Interviewer: The target is a DUF3168 domain-containing protein from Alphaproteobacteria.

Target sequence: MTAVLRLDAVRERVEALVPDLAGRLGNAGDFANLVERNQLPQVTPAGYVVPGGLRGLAADAATGLFRQHFQEIVSVVLVCRVAGDPLHARAIDAATPLVRATLEAVLGWAPDDAIGVFELVQAELVGAKDSALVFQIDFALNDQLRITVS

Starting minibinder: DDFFDDADEEEKEKEFQRLREMMQEFRKMYRKYLEASGDSEKAKKLAEELFEFAKRLLVFYLKIYEKYGDDFEKFGFGFAPEVLRIYFLLFFRQ

Designer: All structures and outcomes here are computed predictions, untested by experiment.

Interviewer: In the binder, F92 touches target L40, V126 through K129, and V134. What does F92->Y do?

Designer: The modelled interface deteriorates. Tyrosine hydrogen-bonds with target K129 and A132 but leaves L40 and V126. Accommodating its hydroxyl may draw the ring away from that hydrophobic surface. The starting design remains our template.

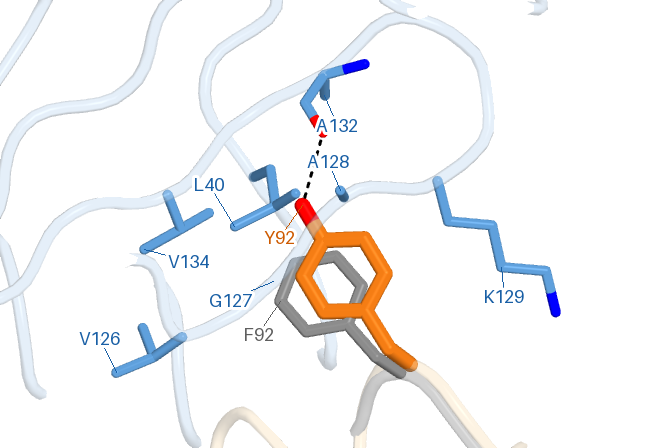
F92->Y near target L40, K129 and A132, with the old side chain gray, the new one orange and target residues blue. Throughout, dashed lines are the polar contacts of just the one model drawn; the text goes by what most predictions agree on, which may be fewer bonds.

Interviewer: Binder P81 rests on target G52 and I73, and its backbone hydrogen-bonds to Q136. What about P81->L?

Designer: It ranks worse. Leucine reaches target D138 but loses G52 and the Q136 bond. Compact proline probably fits better against the strand.

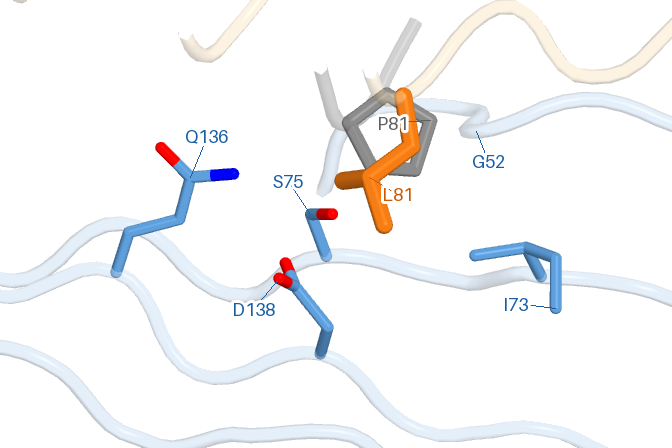
P81->L beside target G52, I73, Q136 and D138.

Interviewer: Suppose Y65->F comes with Y87->L. Binder Y65 covers target L5, L7, A28 and P51, while Y87 meets V35.

Designer: The calculation heavily disfavors the pair and gives no reliable placement for the binder. Either the lost hydroxyls or the missing ring at 87 could be responsible.

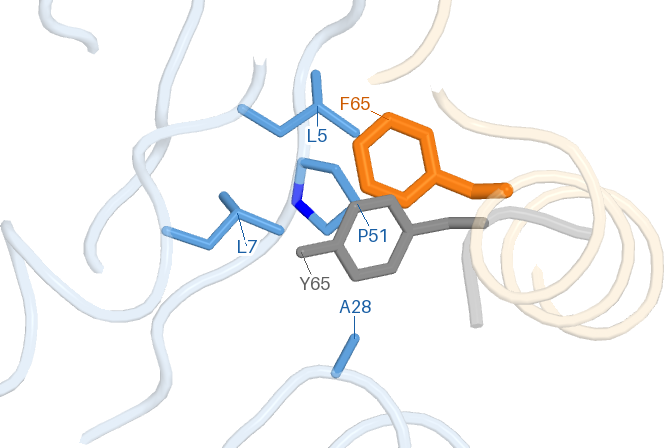
Y65->F among target L5, L7, A28 and P51.

Interviewer: And K42->E with L84->T? Binder K42 has no lasting contact, and L84 touches target F31, V50 and Q136.

Designer: This mutant ranks better and becomes the template. T84 keeps target F31 and Q136, while binder L58 gains F31 and Y87 hydrogen-bonds to target N38. The smaller threonine may let the helices settle closer, though E42, still out of contact, could contribute indirectly.

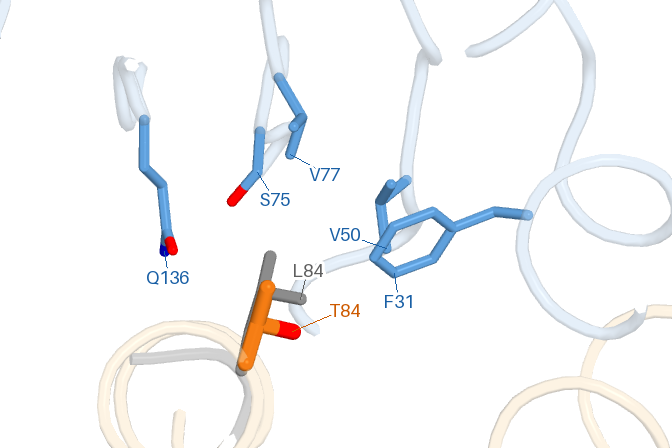
L84->T near target F31, V50 and Q136.

Interviewer: Binder E66 hydrogen-bonds to the backbone of target G29. How does E66->N fare?

Designer: Predicted binding is weaker. Asparagine, shorter and uncharged, apparently cannot hold that bond, and the nearby salt bridge from binder K63 to target E36 also goes.

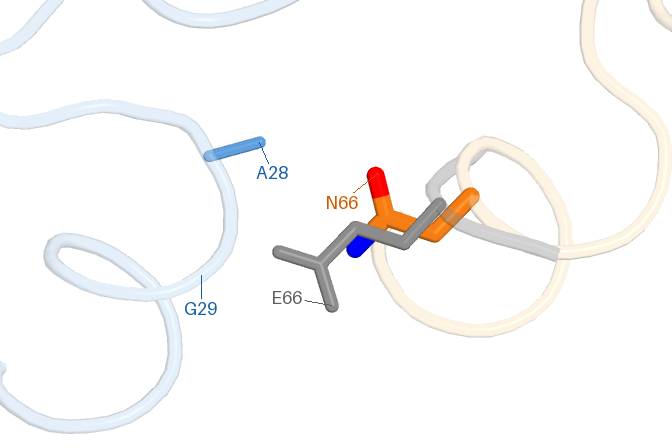
E66->N beside target A28 and G29.

Interviewer: Take F79->I with F92->W. Binder F79 grazes target G52, and F92 lies against L40, G127 through K129, and V134.

Designer: The pair is disfavored. I79 remains peripheral, while W92 retains only target G127 and K129, and binder Q94 loses its hydrogen bond to K129. Tryptophan may be too bulky, though its effect isn't isolated.

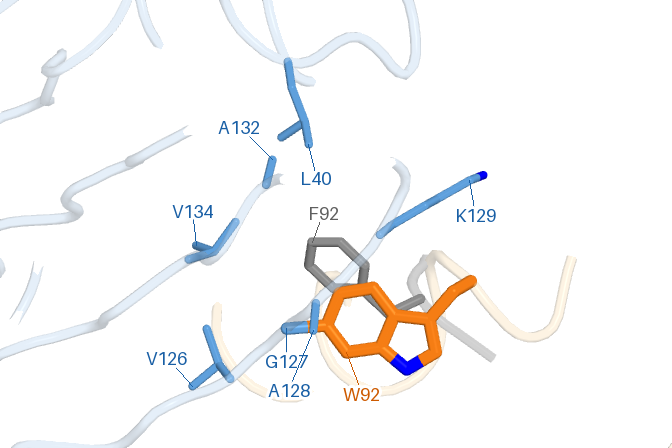
F92->W near target L40, G127, K129 and V134.

Interviewer: What if K63->P accompanies F92->L? Binder K63 pairs with target E36, and F92 occupies the patch between L40 and V134.

Designer: We expect a weaker binder. P63 loses the salt bridge and probably strains its helix, since proline lacks a backbone amide hydrogen. L92 picks up target V126 but misses L40. Either mutation could hurt.

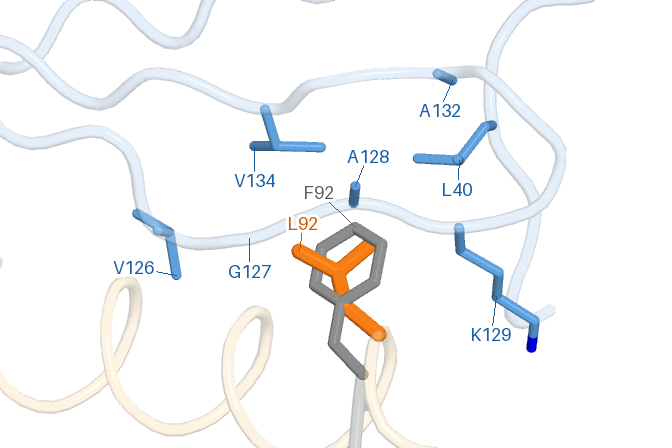
F92->L near target L40, V126 and V134.

Interviewer: And F92->M alone, at that same patch?

Designer: The modelled interface deteriorates. Methionine keeps target G127 through K129 and V134, but L40 is lost, as is binder Q94's bond to K129. A flexible chain seems to span this surface less well than phenylalanine's flat ring.

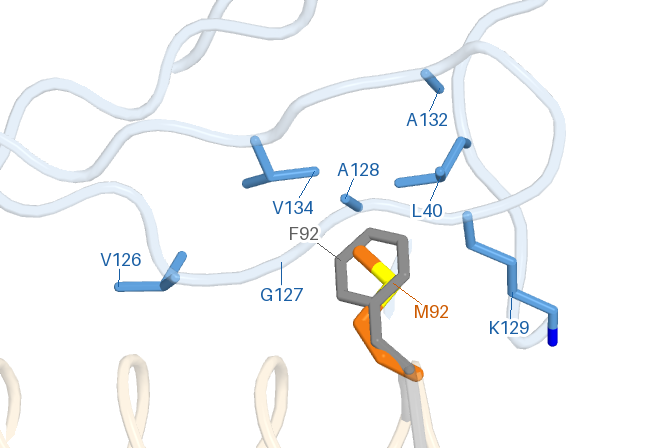
M92 replacing binder F92 beside target L40, K129 and V134.

Interviewer: Binder L58 sits against target F31 and V35. What happens with L58->F?

Designer: It ranks far worse, and the binder's position becomes uncertain. There are no dependable contacts to read, but I suspect the ring crowds a space that leucine already fills.

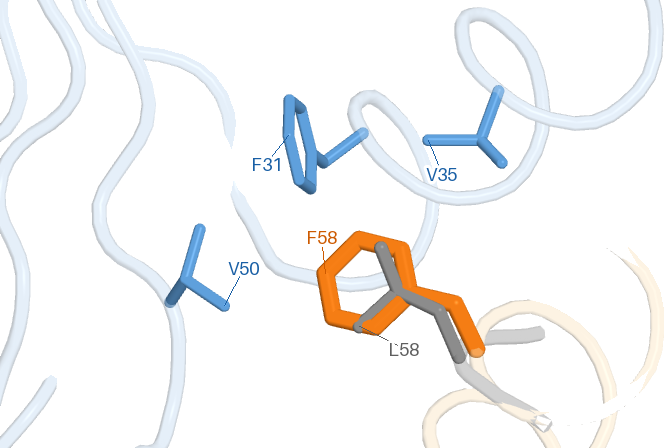
L58->F facing target F31, V35 and V50.

Interviewer: Consider E66->F plus A80->M. Binder E66 bonds to target G29, and A80 lies by G52.

Designer: Predicted binding is weaker. F66 touches target A28 and G29 but cannot make glutamate's hydrogen bond. M80 meets G52, while binder F77 loses its backbone bond with target L54. Lost hydrogen bonding may explain this, without telling us which mutation matters more.

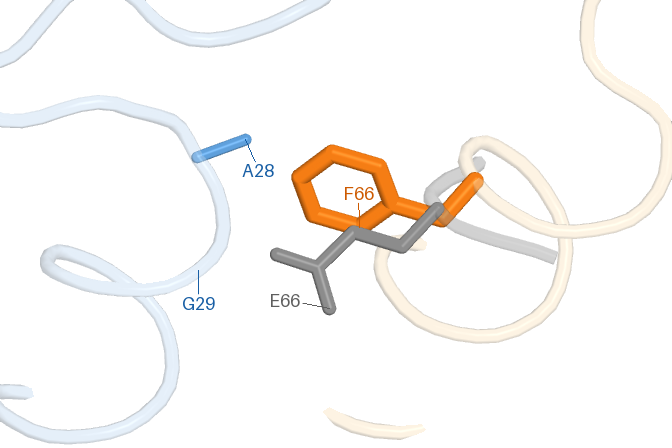
E66->F next to target A28 and G29.

Interviewer: Binder L89 only brushes target V126. What does L89->K bring?

Designer: The modelled interface improves greatly, making this the template. Lysine forms a salt bridge with target E124, probably turning an underused position into a charge match. Binder F77 also gains target G53, L54 and R55, although binder Y61 lets go of P51 and G53.

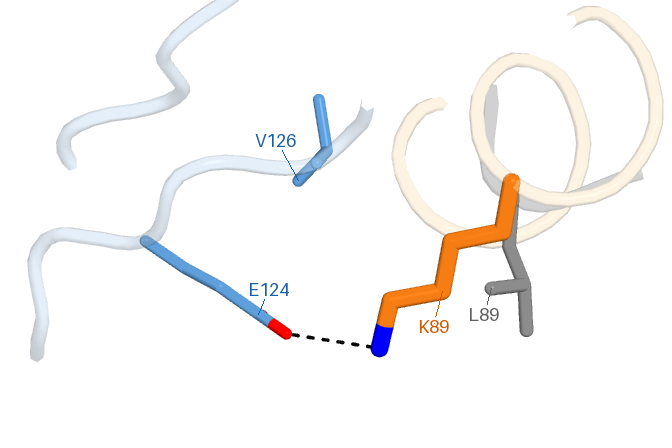
L89->K near target E124 and V126.

Interviewer: How about L62->E with T84->I? Binder L62 contacts target F31, A32 and P51, and T84 contacts F31 and Q136.

Designer: The calculation strongly disfavors them, leaving no trustworthy binding arrangement. Burying a carboxylate against hydrophobic residues is a plausible cause, but the larger isoleucine could also interfere.

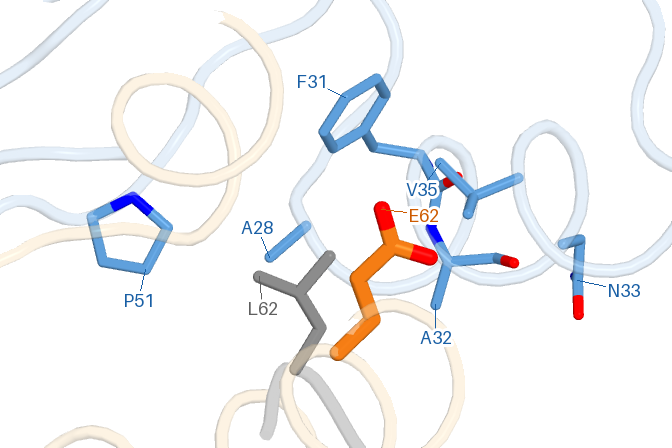
L62->E, overlaid on the template's pose, near target F31, A32 and P51.

Interviewer: Now P81->M and T84->N. Binder P81 meets target G52, S75 and Q136, with T84 beside F31 and Q136.

Designer: That mutant ranks far worse. M81 keeps the backbone bond to Q136 but trades G52 and S75 for target I73, V121 and D138. N84 holds only F31. Both proline replacements leave G52, suggesting a poor fit for longer chains, though asparagine may share the blame.

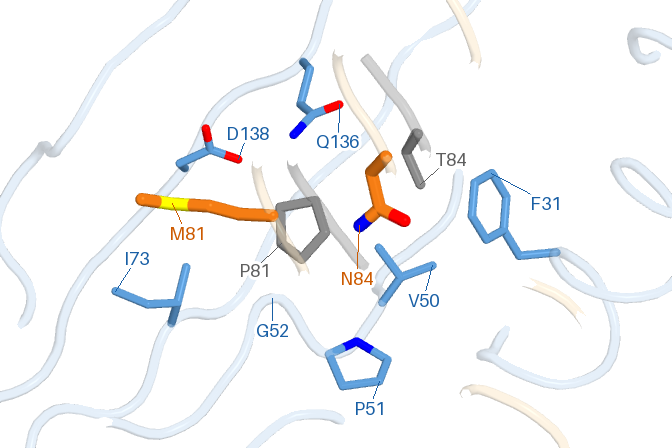
P81->M and T84->N around target F31, G52, I73 and Q136.

Interviewer: Binder F91 touches target N38 and L40, and F92 shares L40 while reaching V134. What of F91->L with F92->L?

Designer: This is expected to be a weaker binder. L91 keeps its partners, but L92 loses target L40, as every replacement at 92 has. That suggests phenylalanine's shape matters there, although L91 isn't tested separately.

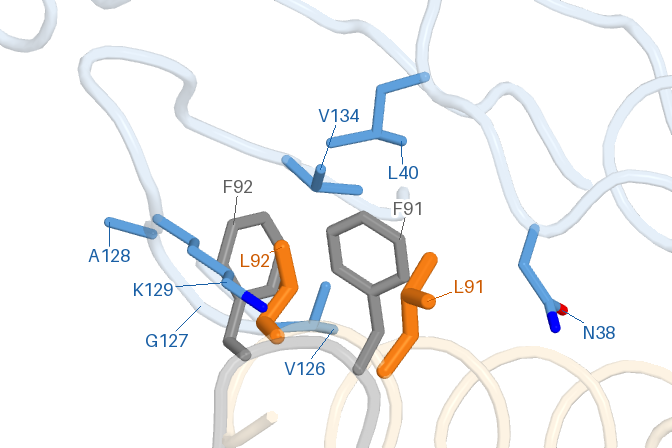
F91->L and F92->L near target N38, L40 and V134.

Interviewer: What does K63->N do on its own, given binder K63's salt bridge to target E36?

Designer: It ranks worse. Asparagine just skims target A32, and binder F77 loses contacts too. Pairing with E36 probably needs lysine's reach and charge.

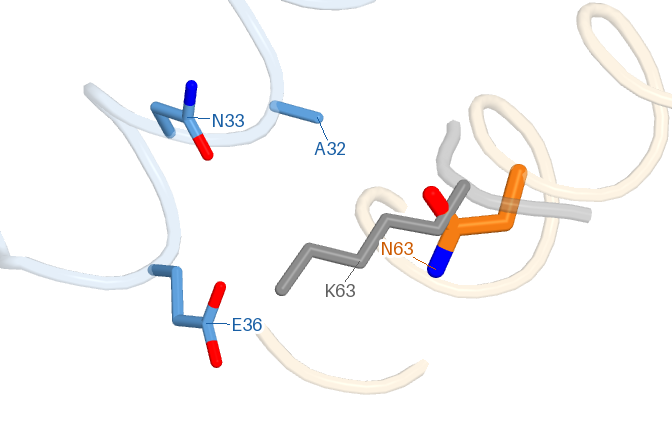
K63->N beside target A32, N33 and E36.

Interviewer: Binder K55 leans on target V35. And K55->R?

Designer: The calculation favors it, so it joins the template. Arginine keeps V35, adds target N38 and hydrogen-bonds to the backbone of E36. Its longer side chain and guanidinium group likely reach the end of that target helix more easily.

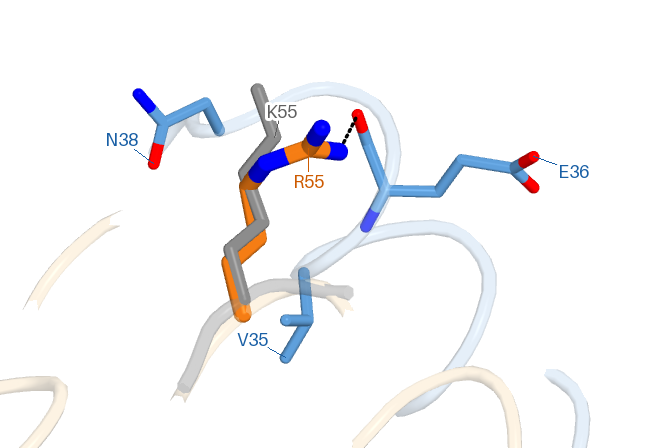
K55->R near target V35, E36 and N38.

Interviewer: Binder G69, in a loop, makes glancing contact with target L5. How does G69->A compare?

Designer: Predicted binding is weaker. Alanine's contact is just as marginal, so it explains little. Binder F77 loses target G53 and R55, perhaps because the loop needs a backbone shape that glycine adopts more readily.

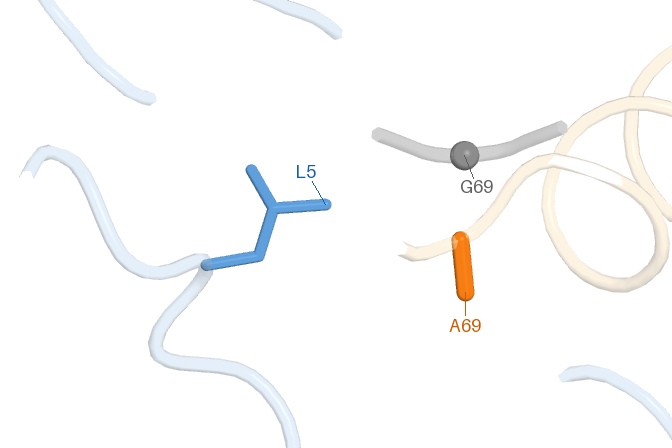
G69->A beside target L5.

Interviewer: What about L58->R with K89->L? Binder L58 contacts target F31 and V35, while K89 pairs with E124 and touches V126.

Designer: The modelled interface deteriorates sharply. R58 bonds to target P51's backbone but leaves V35, and L89 keeps V126 without the salt bridge. The earlier comparison at 89 suggests that reversal is costly, and a bulky, charged residue at hydrophobic position 58 probably adds to it.

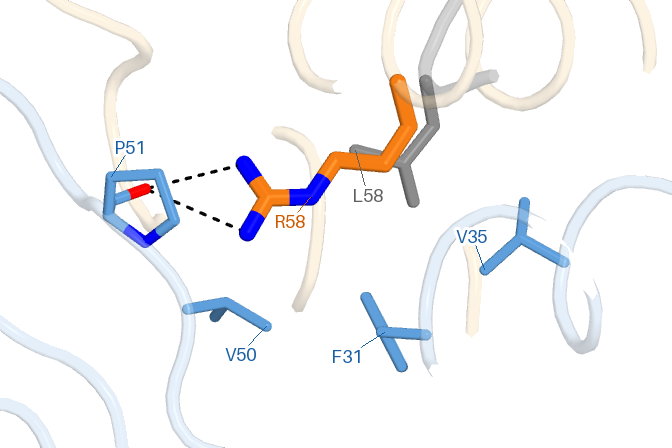
L58->R among target F31, V35, V50 and P51.

Interviewer: Which design comes out best overall?

Designer: The one carrying K42->E, K55->R, L84->T and L89->K. It ranks far better than the start, with a confidently predicted interface.

Final sequence: DDFFDDADEEEKEKEFQRLREMMQEFRKMYRKYLEASGDSEEAKKLAEELFEFARRLLVFYLKIYEKYGDDFEKFGFGFAPEVTRIYFKLFFRQ

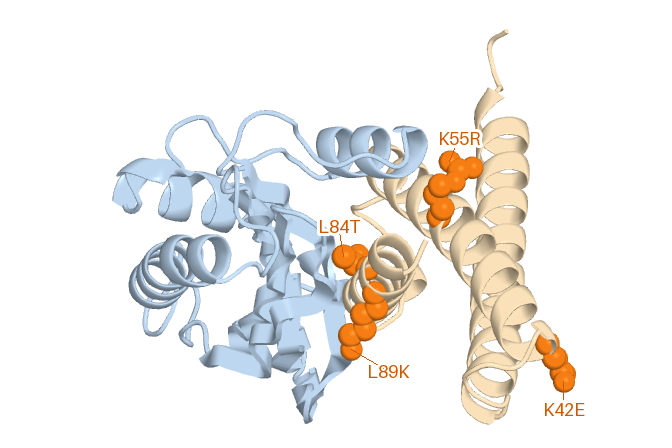
The final complex, with the target pale blue, the binder pale orange and side chains that differ from the start as orange spheres.

Interviewer: So what does this target want from a binder?

Designer: The predictions favor a closely fitted hydrophobic center. Binder L58, L62 and F88 surround target F31, and Y65 covers target L5, L7, A28 and P51. Binder F77 lies along the strand around target L54. Phenylalanine is preferred at binder 92, spanning target L40 and V134, as is compact proline at 81. Threonine appears to suit 84, though it never changes alone.

Around that center, they favor long, charged side chains with specific partners. Binder K89 and K63 pair with target E124 and E36, and binder R85 with target D138. Binder R55 and E66 hydrogen-bond to the target backbone at E36 and G29.

They argue against extra bulk at binder 58 or 81, replacing F92 or G69, and short, neutral residues at 63 or 66. Charge at 58 or 62 and proline at 63 also look unfavorable, although that evidence comes only from paired mutations.